The target is acylphosphatase from Lactobacillaceae: MITNEIIVHGLVQGVGFRFMTKLVADQLHVFGTVENLANGDVRIVAQADSETMTHFLTKIKASPSPSGHVETMQVRELTDVQPLHSFRVTG

The starting binder is a nanobody, numbered sequentially along its chain: EVKLVESGGGLVQPGGSLRLSCAASGSTSILYLMGWYRQTPGKQRDLVADILPDGDTEYGDSVKGRFTISRDNTKNTVYLQMNSLKPEDTAVYYCYGVLTTLDHYWGQGTQVTVSS

Computed backbone of the complex, before any changes:
């Protein structure tokens, strides 16, 4: 079980990115959150096993939204995170 | 197989209103995400609005405050109320839907023209 913070930069706000991220997460059984940041980036917190995390990150990098485009994606592992049980759009 | 059928497009004067409808047929399942994209010649399709089954919505910046998306889950239909229309809103409007299986569907498009 890995928990990552993913900061997504690109054409990712106002393009359906967060809603499609939640759909992908629910389909893959990834728990966490997704939110828009004030600087135009999207912040994702994702918790899953290693294999599932790899699939999730691949789908996010390819942009789950048809009008979105991911330029960069910064992934950082978080430690001491409580187990999560859902994926939610928080902001 | 799912088919999305748009209606309600047309010609309208600046400041006018239009209401688009899109009905999904050929599936017994509710679409997870429904929405509208628009495209002008030579450009990519841009998000206008989308809506989840629980009513959560998202809008493109250029239409926020002027357009309202809604859905009727019992009819598998999405609506777009477009108010205060501007010449810049002229485009082909495409209905868009996604099943929980991640299958994506596009309508054929309906022309909206805002001109005096």
């Amino acid at each position: 079980m890995i928990t990552n913070e993913i900061i997504v930069h690109g054409l990712v706000q106002g393009v359906g990115f967060r809603f499609m991220t939640k759909l992908v997460a629910d389909q893959l059984h990834v728990f966490g959150t997704v939110e828009n940041l004030a600087n135009g980036d999207v912040r994702i917190v994702a918790q899953a096993d290693s294999e599932t995390m790899t699939h999730f990150l691949t789908k996010i990098k390819a942009s789950p939204s048809p009008s979105g485009h991911v330029e960069t994606m910064q992934v950082r592992e978080l430690t001491d995170v409580q187990p999560l049980h859902s994926f939610r759009v928080t902001g | 197989e799912v088919k999305l059928v748009e209606s309600g497009g047309g010609l309208v004067q600046p400041g006018g209103s239009l209401r688009l409808s899109c009905a999904a047929s050929g599936s017994t399942s509710i679409l997870y995400l429904m929405g509208w994209y628009r495209q002008t010649p030579g450009k990519q399709r841009d998000l206008v609005a989308d809506i989840l089954p629980d009513g959560d919505t998202e809008y493109g910046d250029s239409v926020k405050g002027r357009f309202t998306i809604s859905r009727d889950n019992t009819k598998n239909t999405v609506y777009l109320q477009m108010n205060s229309l501007k010449p810049e809103d002229t485009a082909v409007y495409y209905c868009y839907g996604v099943l929980t299986t991640l299958d994506h569907y596009w309508g054929q498009g309906t022309q909206v023209t805002v001109s005096s």

All structures and binding effects here are computed predictions, not experimental measurements.

## Mutant 1: Glu58 to Leu

Glu58, in the binder's CDR2, forms a salt bridge with the target's Arg18 and rests against its Phe19. Of the two, the reference (for now the starting design) and the Leu58 mutant, the better predicted binder is the reference. The mutant cannot be placed on the target reliably. Leucine cannot pair with arginine, and this version of the interface may depend on that pairing.

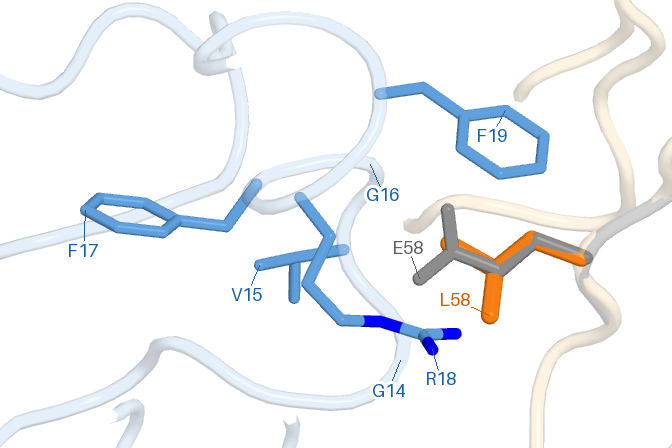
Glu58 to Leu overlaid on the reference pose near target Arg18 and Phe19, with the old side chain gray, the new one orange and target residues blue. Each close-up shows one of several predicted models, with close polar atoms joined by dashes; the text follows the consensus of the predictions, so the two can differ.

## Mutant 2: Glu58 to Tyr, Thr100 to Ser

Glu58 again gives up its bridge to target Arg18, while Thr100 in CDR3 only grazes target Leu23 and Gln27. Logged both mutations; predicted affinity worsens. No dependable pose emerges. The missing charge is a plausible cause, as before, but Ser100 may contribute.

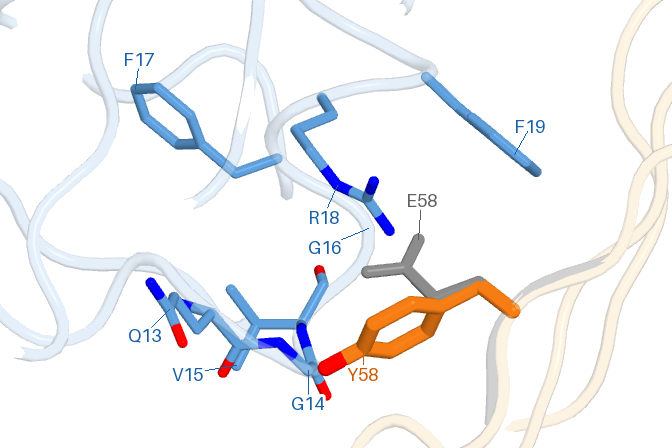
Glu58 to Tyr overlaid on the reference pose, beside target residues Gln13 through Phe19.

## Mutant 3: Leu102 to Asp

Leu102 in CDR3 lies against Leu23, Val24 and Gln27 on a target helix. As long as Asp102 is included, the binder is expected to outbind the reference, and this mutant takes over that role.

Asp102 keeps only the Leu23 contact. Binder Tyr32 and Glu58 gain hydrogen bonds to the target backbone at Phe19 and Gly14 respectively, while binder Val98 leaves Leu23. An acid may suit this spot because the target's Lys59 is nearby, although no salt bridge appears in this model.

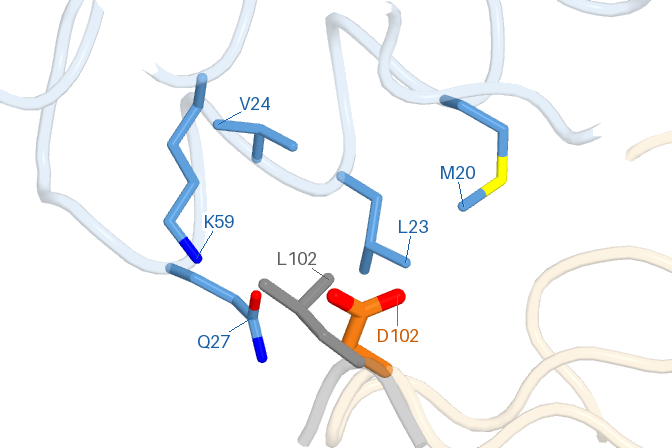
Leu102 to Asp, with target Met20, Leu23, Val24, Gln27 and Lys59.

## Mutant 4: Tyr32 to Ser, Thr57 to Arg, Thr101 to Val

Tyr32 in CDR1 touches target Leu23 and hydrogen-bonds to the Phe19 backbone. Thr57 in CDR2 brushes Phe19, and Thr101 in CDR3 bonds through its backbone to target Gln27. On the matter of these mutations, predicted binding improves, and all three enter the reference.

Ser32 still meets Leu23, and Arg57 stays peripheral. Val101 keeps the backbone bond and adds contact with target Val24 and Gln27. Binder Arg45 gains a backbone bond to target Ser67, while Glu58 loses hold of target Gly14. Trading threonine's hydroxyl for a methyl plausibly suits the nonpolar helix surface, but the credit cannot be divided.

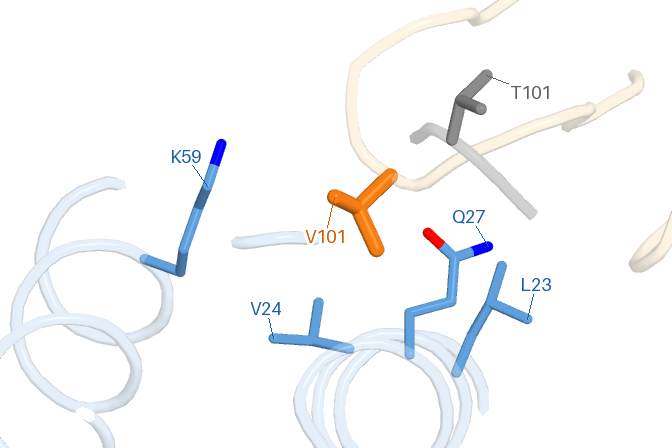
Thr101 to Val near target Leu23, Val24, Gln27 and Lys59, with the old binder overlaid on the new pose.

## Mutant 5: Leu99 to Tyr

Leu99 in CDR3 has only glancing contact with target Gln27. The predicted call on Tyr99 is no difference, so the reference stands. Tyrosine makes no lasting contact with the target, suggesting that this position has room for a large neutral side chain but gains nothing from it.

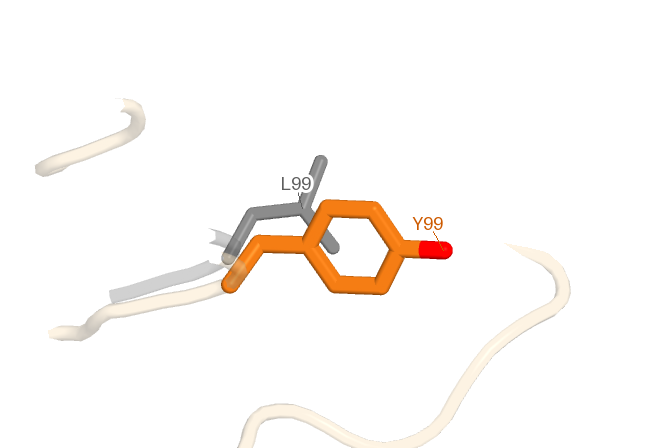
Leu99 to Tyr, with no target residue close enough to draw.

## Mutant 6: Arg57 to Thr, Asp102 to Leu

Arg57 skims target Phe19, and in the current reference Asp102 forms a salt bridge with target Lys59. After these two reversions, the binder is predicted to hold the target more loosely than the reference does. Thr57 skims Phe19 just as arginine does, whereas Leu102 finds no stable partner. The lost bridge is the likelier cause, consistent with mutant 3, though the pair is not separated.

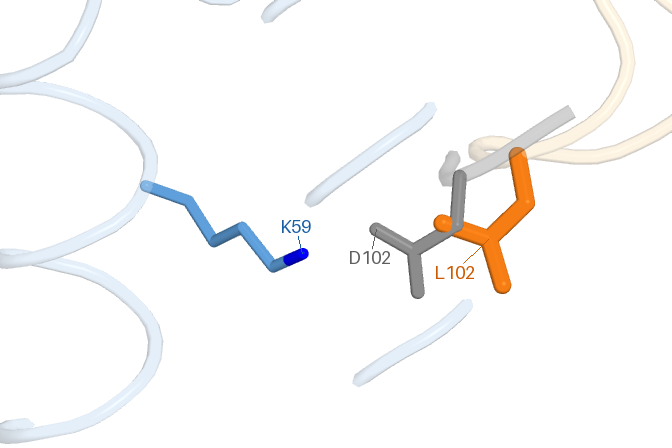
Asp102 to Leu, beside target Lys59.

## Mutant 7: Pro53 to Ser, Glu58 to Leu

Pro53 in CDR2 has no regular contact with the target. Glu58 now rests on target Phe19 without bridging to Arg18. Between the reference and this double mutant, the better predicted binder is the mutant, which becomes the reference.

Ser53 stays off the target, while Leu58 lies against Gly16 and Phe19. Binder Ser32 gains a hydrogen bond to target Gln27, and Val101 reaches target Leu28. Unlike in mutant 1, there is no salt bridge to lose, so a nonpolar neighbor for the phenyl ring may now be preferable. Ser53 could also help by relaxing the loop.

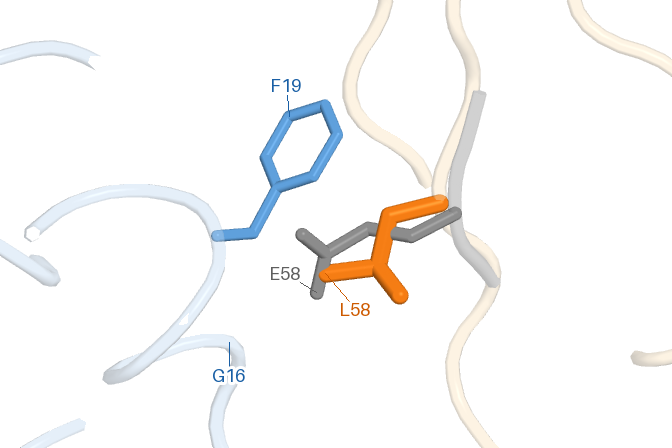
Glu58 to Leu near target Gly16 and Phe19, with the old binder overlaid on the new pose.

## Mutant 8: Leu58 to Ser

Leu58 covers target Gly16 and Phe19. Logged Ser58; modelled affinity drops, and leucine stays. Serine still touches Phe19 but no longer Gly16, and binder Ser32 and Val101 lose hydrogen bonds to target Gln27 and Lys59 respectively. A small polar side chain probably covers this patch too poorly.

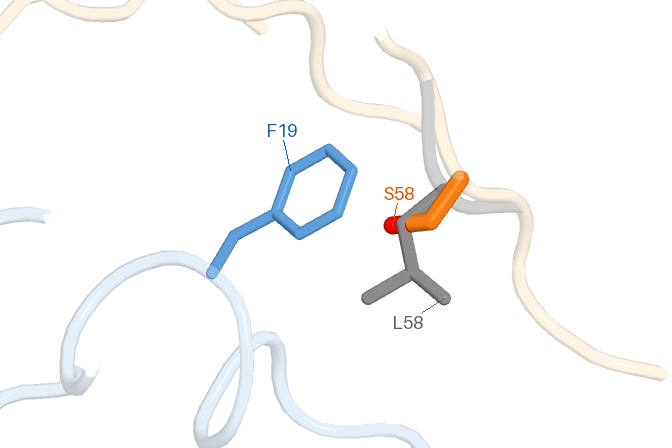
Leu58 to Ser beside target Phe19, with the old binder overlaid on the new pose.

## Mutant 9: Leu31 to Pro

Leu31 in CDR1 makes no consistent contact with the target. With Pro31 included, the binder is expected to underperform the reference. Proline makes none either, but its neighbors shift: Ser32 trades its bond to target Gln27 for contact with Leu23, and Leu33 leaves target Met20. Proline's restricted backbone may distort the loop.

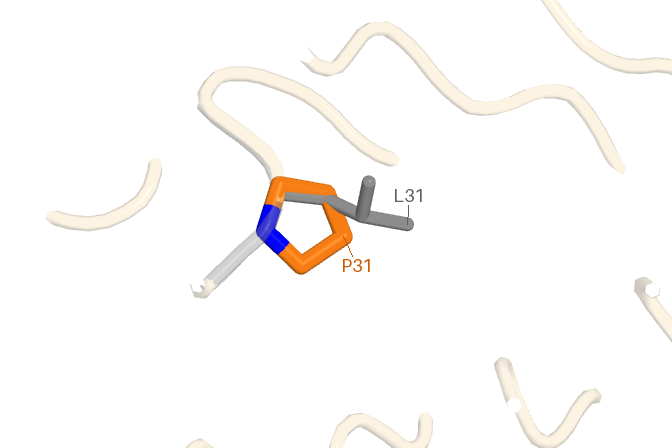
Leu31 to Pro, with the old binder overlaid on the new pose and no target residue in range.

## Mutant 10: Leu33 to Val, Arg57 to Gly

Leu33 in CDR1 sits against target Met20 and Leu23, while Arg57 only brushes Phe19. With this pair, predicted binding suffers badly. Both new residues keep the same partners, and binder Leu52 loses target Leu23, which seems too little to explain the drop. Shorter valine may fill the space less well, or glycine may loosen CDR2.

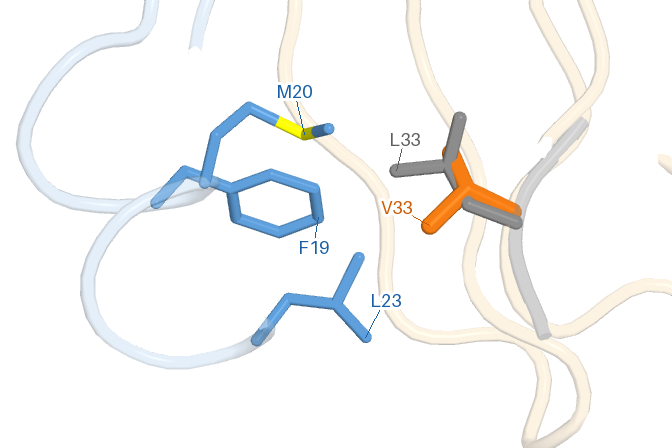
Leu33 to Val, with target Phe19, Met20 and Leu23.

## Mutant 11: Leu99 to Asp

Leu99 sits at the margin of the interface, just reaching target Gln27. The predicted call on Asp99 is much worse. The model finds no convincing pose, and so slight an original contact does not explain that. Since tyrosine is tolerated, CDR3 may need bulk or a neutral residue here to keep its shape.

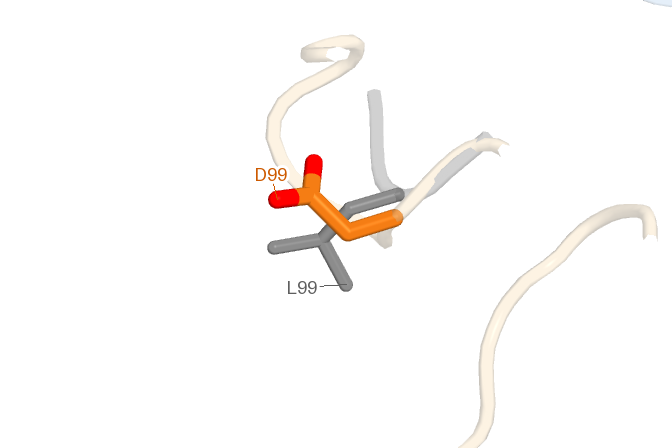
Leu99 to Asp overlaid on the reference pose, with no target residue near enough to show.

## Mutant 12: Leu52 to Ile, Asp56 to Thr, Tyr96 to Glu

In CDR2, Leu52 contacts target Phe19 and Leu23, and Asp56 grazes Phe19. Tyr96 in CDR3 rests on Pro66 in a target loop. After these mutations, the binder is predicted to hold on far more loosely than the reference, and its placement is uncertain. Replacing an aromatic ring with a charge beside proline looks costly, and isoleucine's branching may fit the helix poorly, but no single mutation can be blamed.

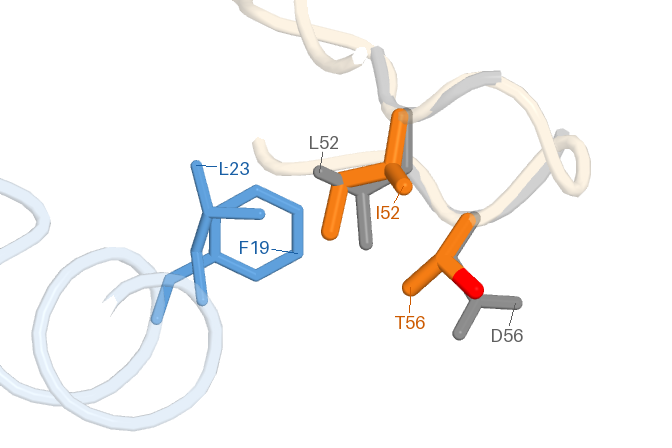
Leu52 to Ile and Asp56 to Thr overlaid on the reference pose, with target Phe19 and Leu23.

## Mutant 13: Val101 to Ser

Val101 nestles among target Val24, Gln27, Leu28 and Lys59, and its backbone hydrogen-bonds to Gln27 and Lys59. Of the two, the reference is by far the better predicted binder. The mutant has no trustworthy pose. Serine could make the same backbone bonds, so the likely loss is the branched, nonpolar bulk that valine supplies and threonine partly offers.

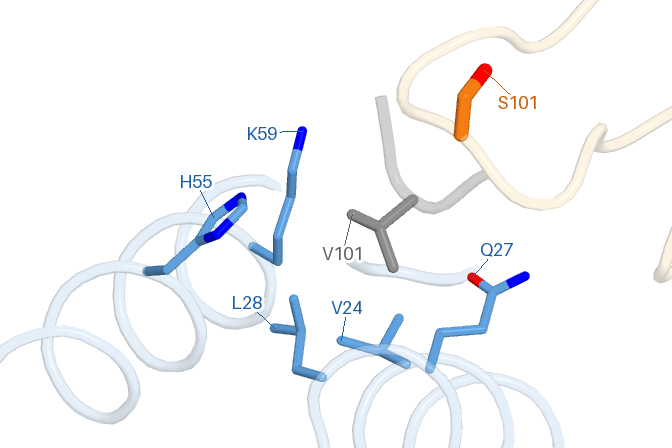
Val101 to Ser overlaid on the reference pose, among target Val24, Gln27, Leu28, His55 and Lys59.

## Mutant 14: Asp102 to Trp

Asp102 pairs with the positive charge of target Lys59. Logged Trp102; predicted affinity falls sharply. Tryptophan only skims target Gln27, Leu28 and Lys59, and neighboring Val101 loses Leu28. Together with the leucine results, this suggests that the position rewards negative charge more than hydrophobic size.

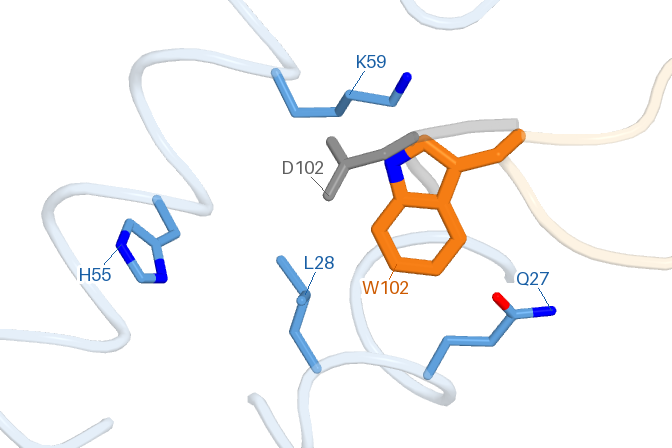
Asp102 to Trp, with target Gln27, Leu28, His55 and Lys59.

## Mutant 15: Leu58 to Met

Leu58 lies over target Gly16 and Phe19. As long as Met58 is included, the binder is expected to track the reference closely, so leucine is kept. Methionine touches Phe19 and Arg18. Binder Tyr37 gains a hydrogen bond to the target's Val15 backbone, while Ser32 and Val101 each lose one. Similar nonpolar bulk probably lets methionine substitute where serine does not.

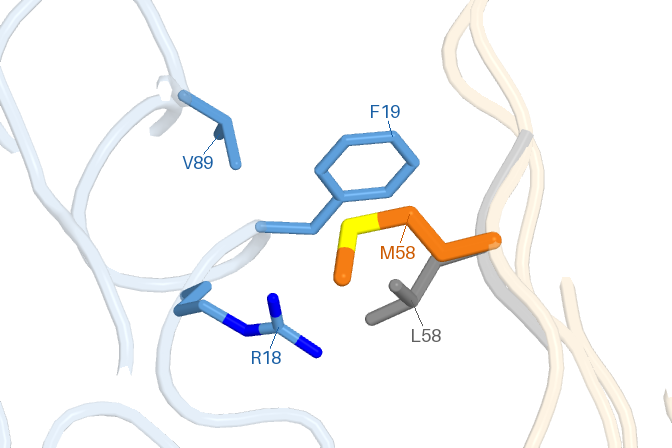
Leu58 to Met near target Arg18, Phe19 and Val89, with the old binder overlaid on the new pose.

## Mutant 16: Ser29 to Phe

Ser29 in CDR1 has no persistent contact with the target. On the matter of Phe29, predicted binding improves, and the mutation is kept.

Phenylalanine also stays off the target. Binder Tyr37 moves from target Pro66 to Val15, bonding to its backbone, Ser32 exchanges Gln27 for Leu23, and Leu33 leaves Met20. Similar shifts occur in mutants 9 and 15 without benefit, so the contacts do not explain the gain. An effect on the shape of CDR1 is possible.

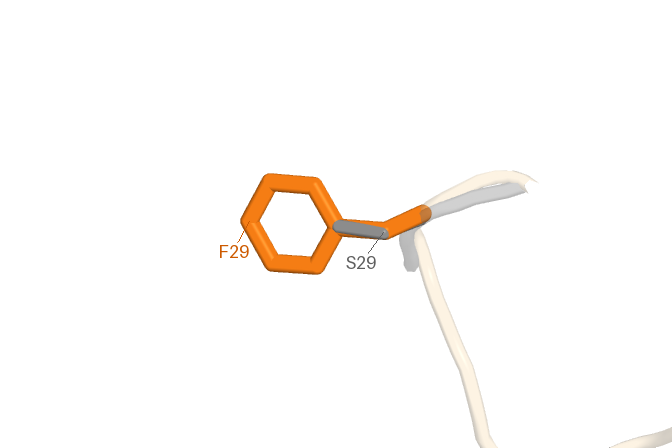
Ser29 to Phe, with the old binder overlaid on the new pose and no target residue close enough to draw.

## The resulting design

The best design overall is mutant 16: EVKLVESGGGLVQPGGSLRLSCAASGSTFILSLMGWYRQTPGKQRDLVADILSDGDRLYGDSVKGRFTISRDNTKNTVYLQMNSLKPEDTAVYYCYGVLTVDDHYWGQGTQVTVSS

It carries Phe29, Ser32, Ser53, Arg57, Leu58, Val101 and Asp102. It is predicted to bind far better than the starting nanobody, with a confidently modelled interface.

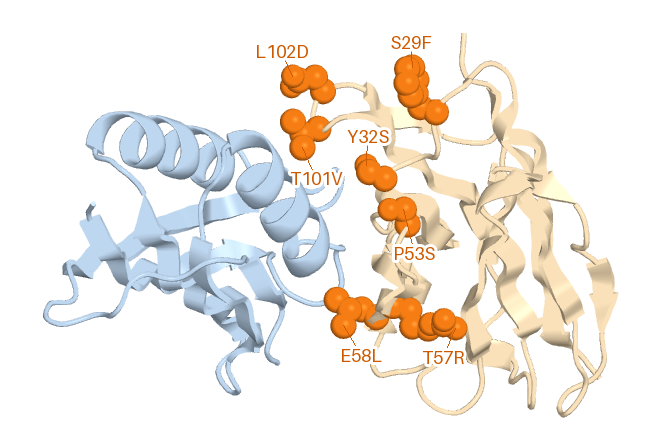
The final complex, with the target pale blue, the binder pale orange and side chains that differ from the start as orange spheres.

## What the predictions favor

The predictions favor nonpolar cover for the target helix bearing Phe19, Met20, Leu23 and Val24, supplied by binder Leu33, Leu52, Leu58, Val98 and Val101. Position 101 does best with valine among the residues tried. Position 58 suits leucine or methionine in the later designs, although glutamate is preferred while it bridges to target Arg18. Position 102 favors aspartate, opposite target Lys59.

The target's loops meet binder Tyr96 and Trp106 at Pro66, and framework residues Tyr37, Arg45 and Leu47 add hydrogen bonds at Val15, Ser67 and Gly14 respectively. None of these binder positions is tested alone. Away from direct contact, Phe29 is favored for reasons that remain unclear.

The models argue against serine at binder positions 58 and 101, hydrophobic replacements for Asp102, aspartate at 99 and proline at 31. Val33 with Gly57, and Ile52 with Thr56 and Glu96, are strongly disfavored as combinations.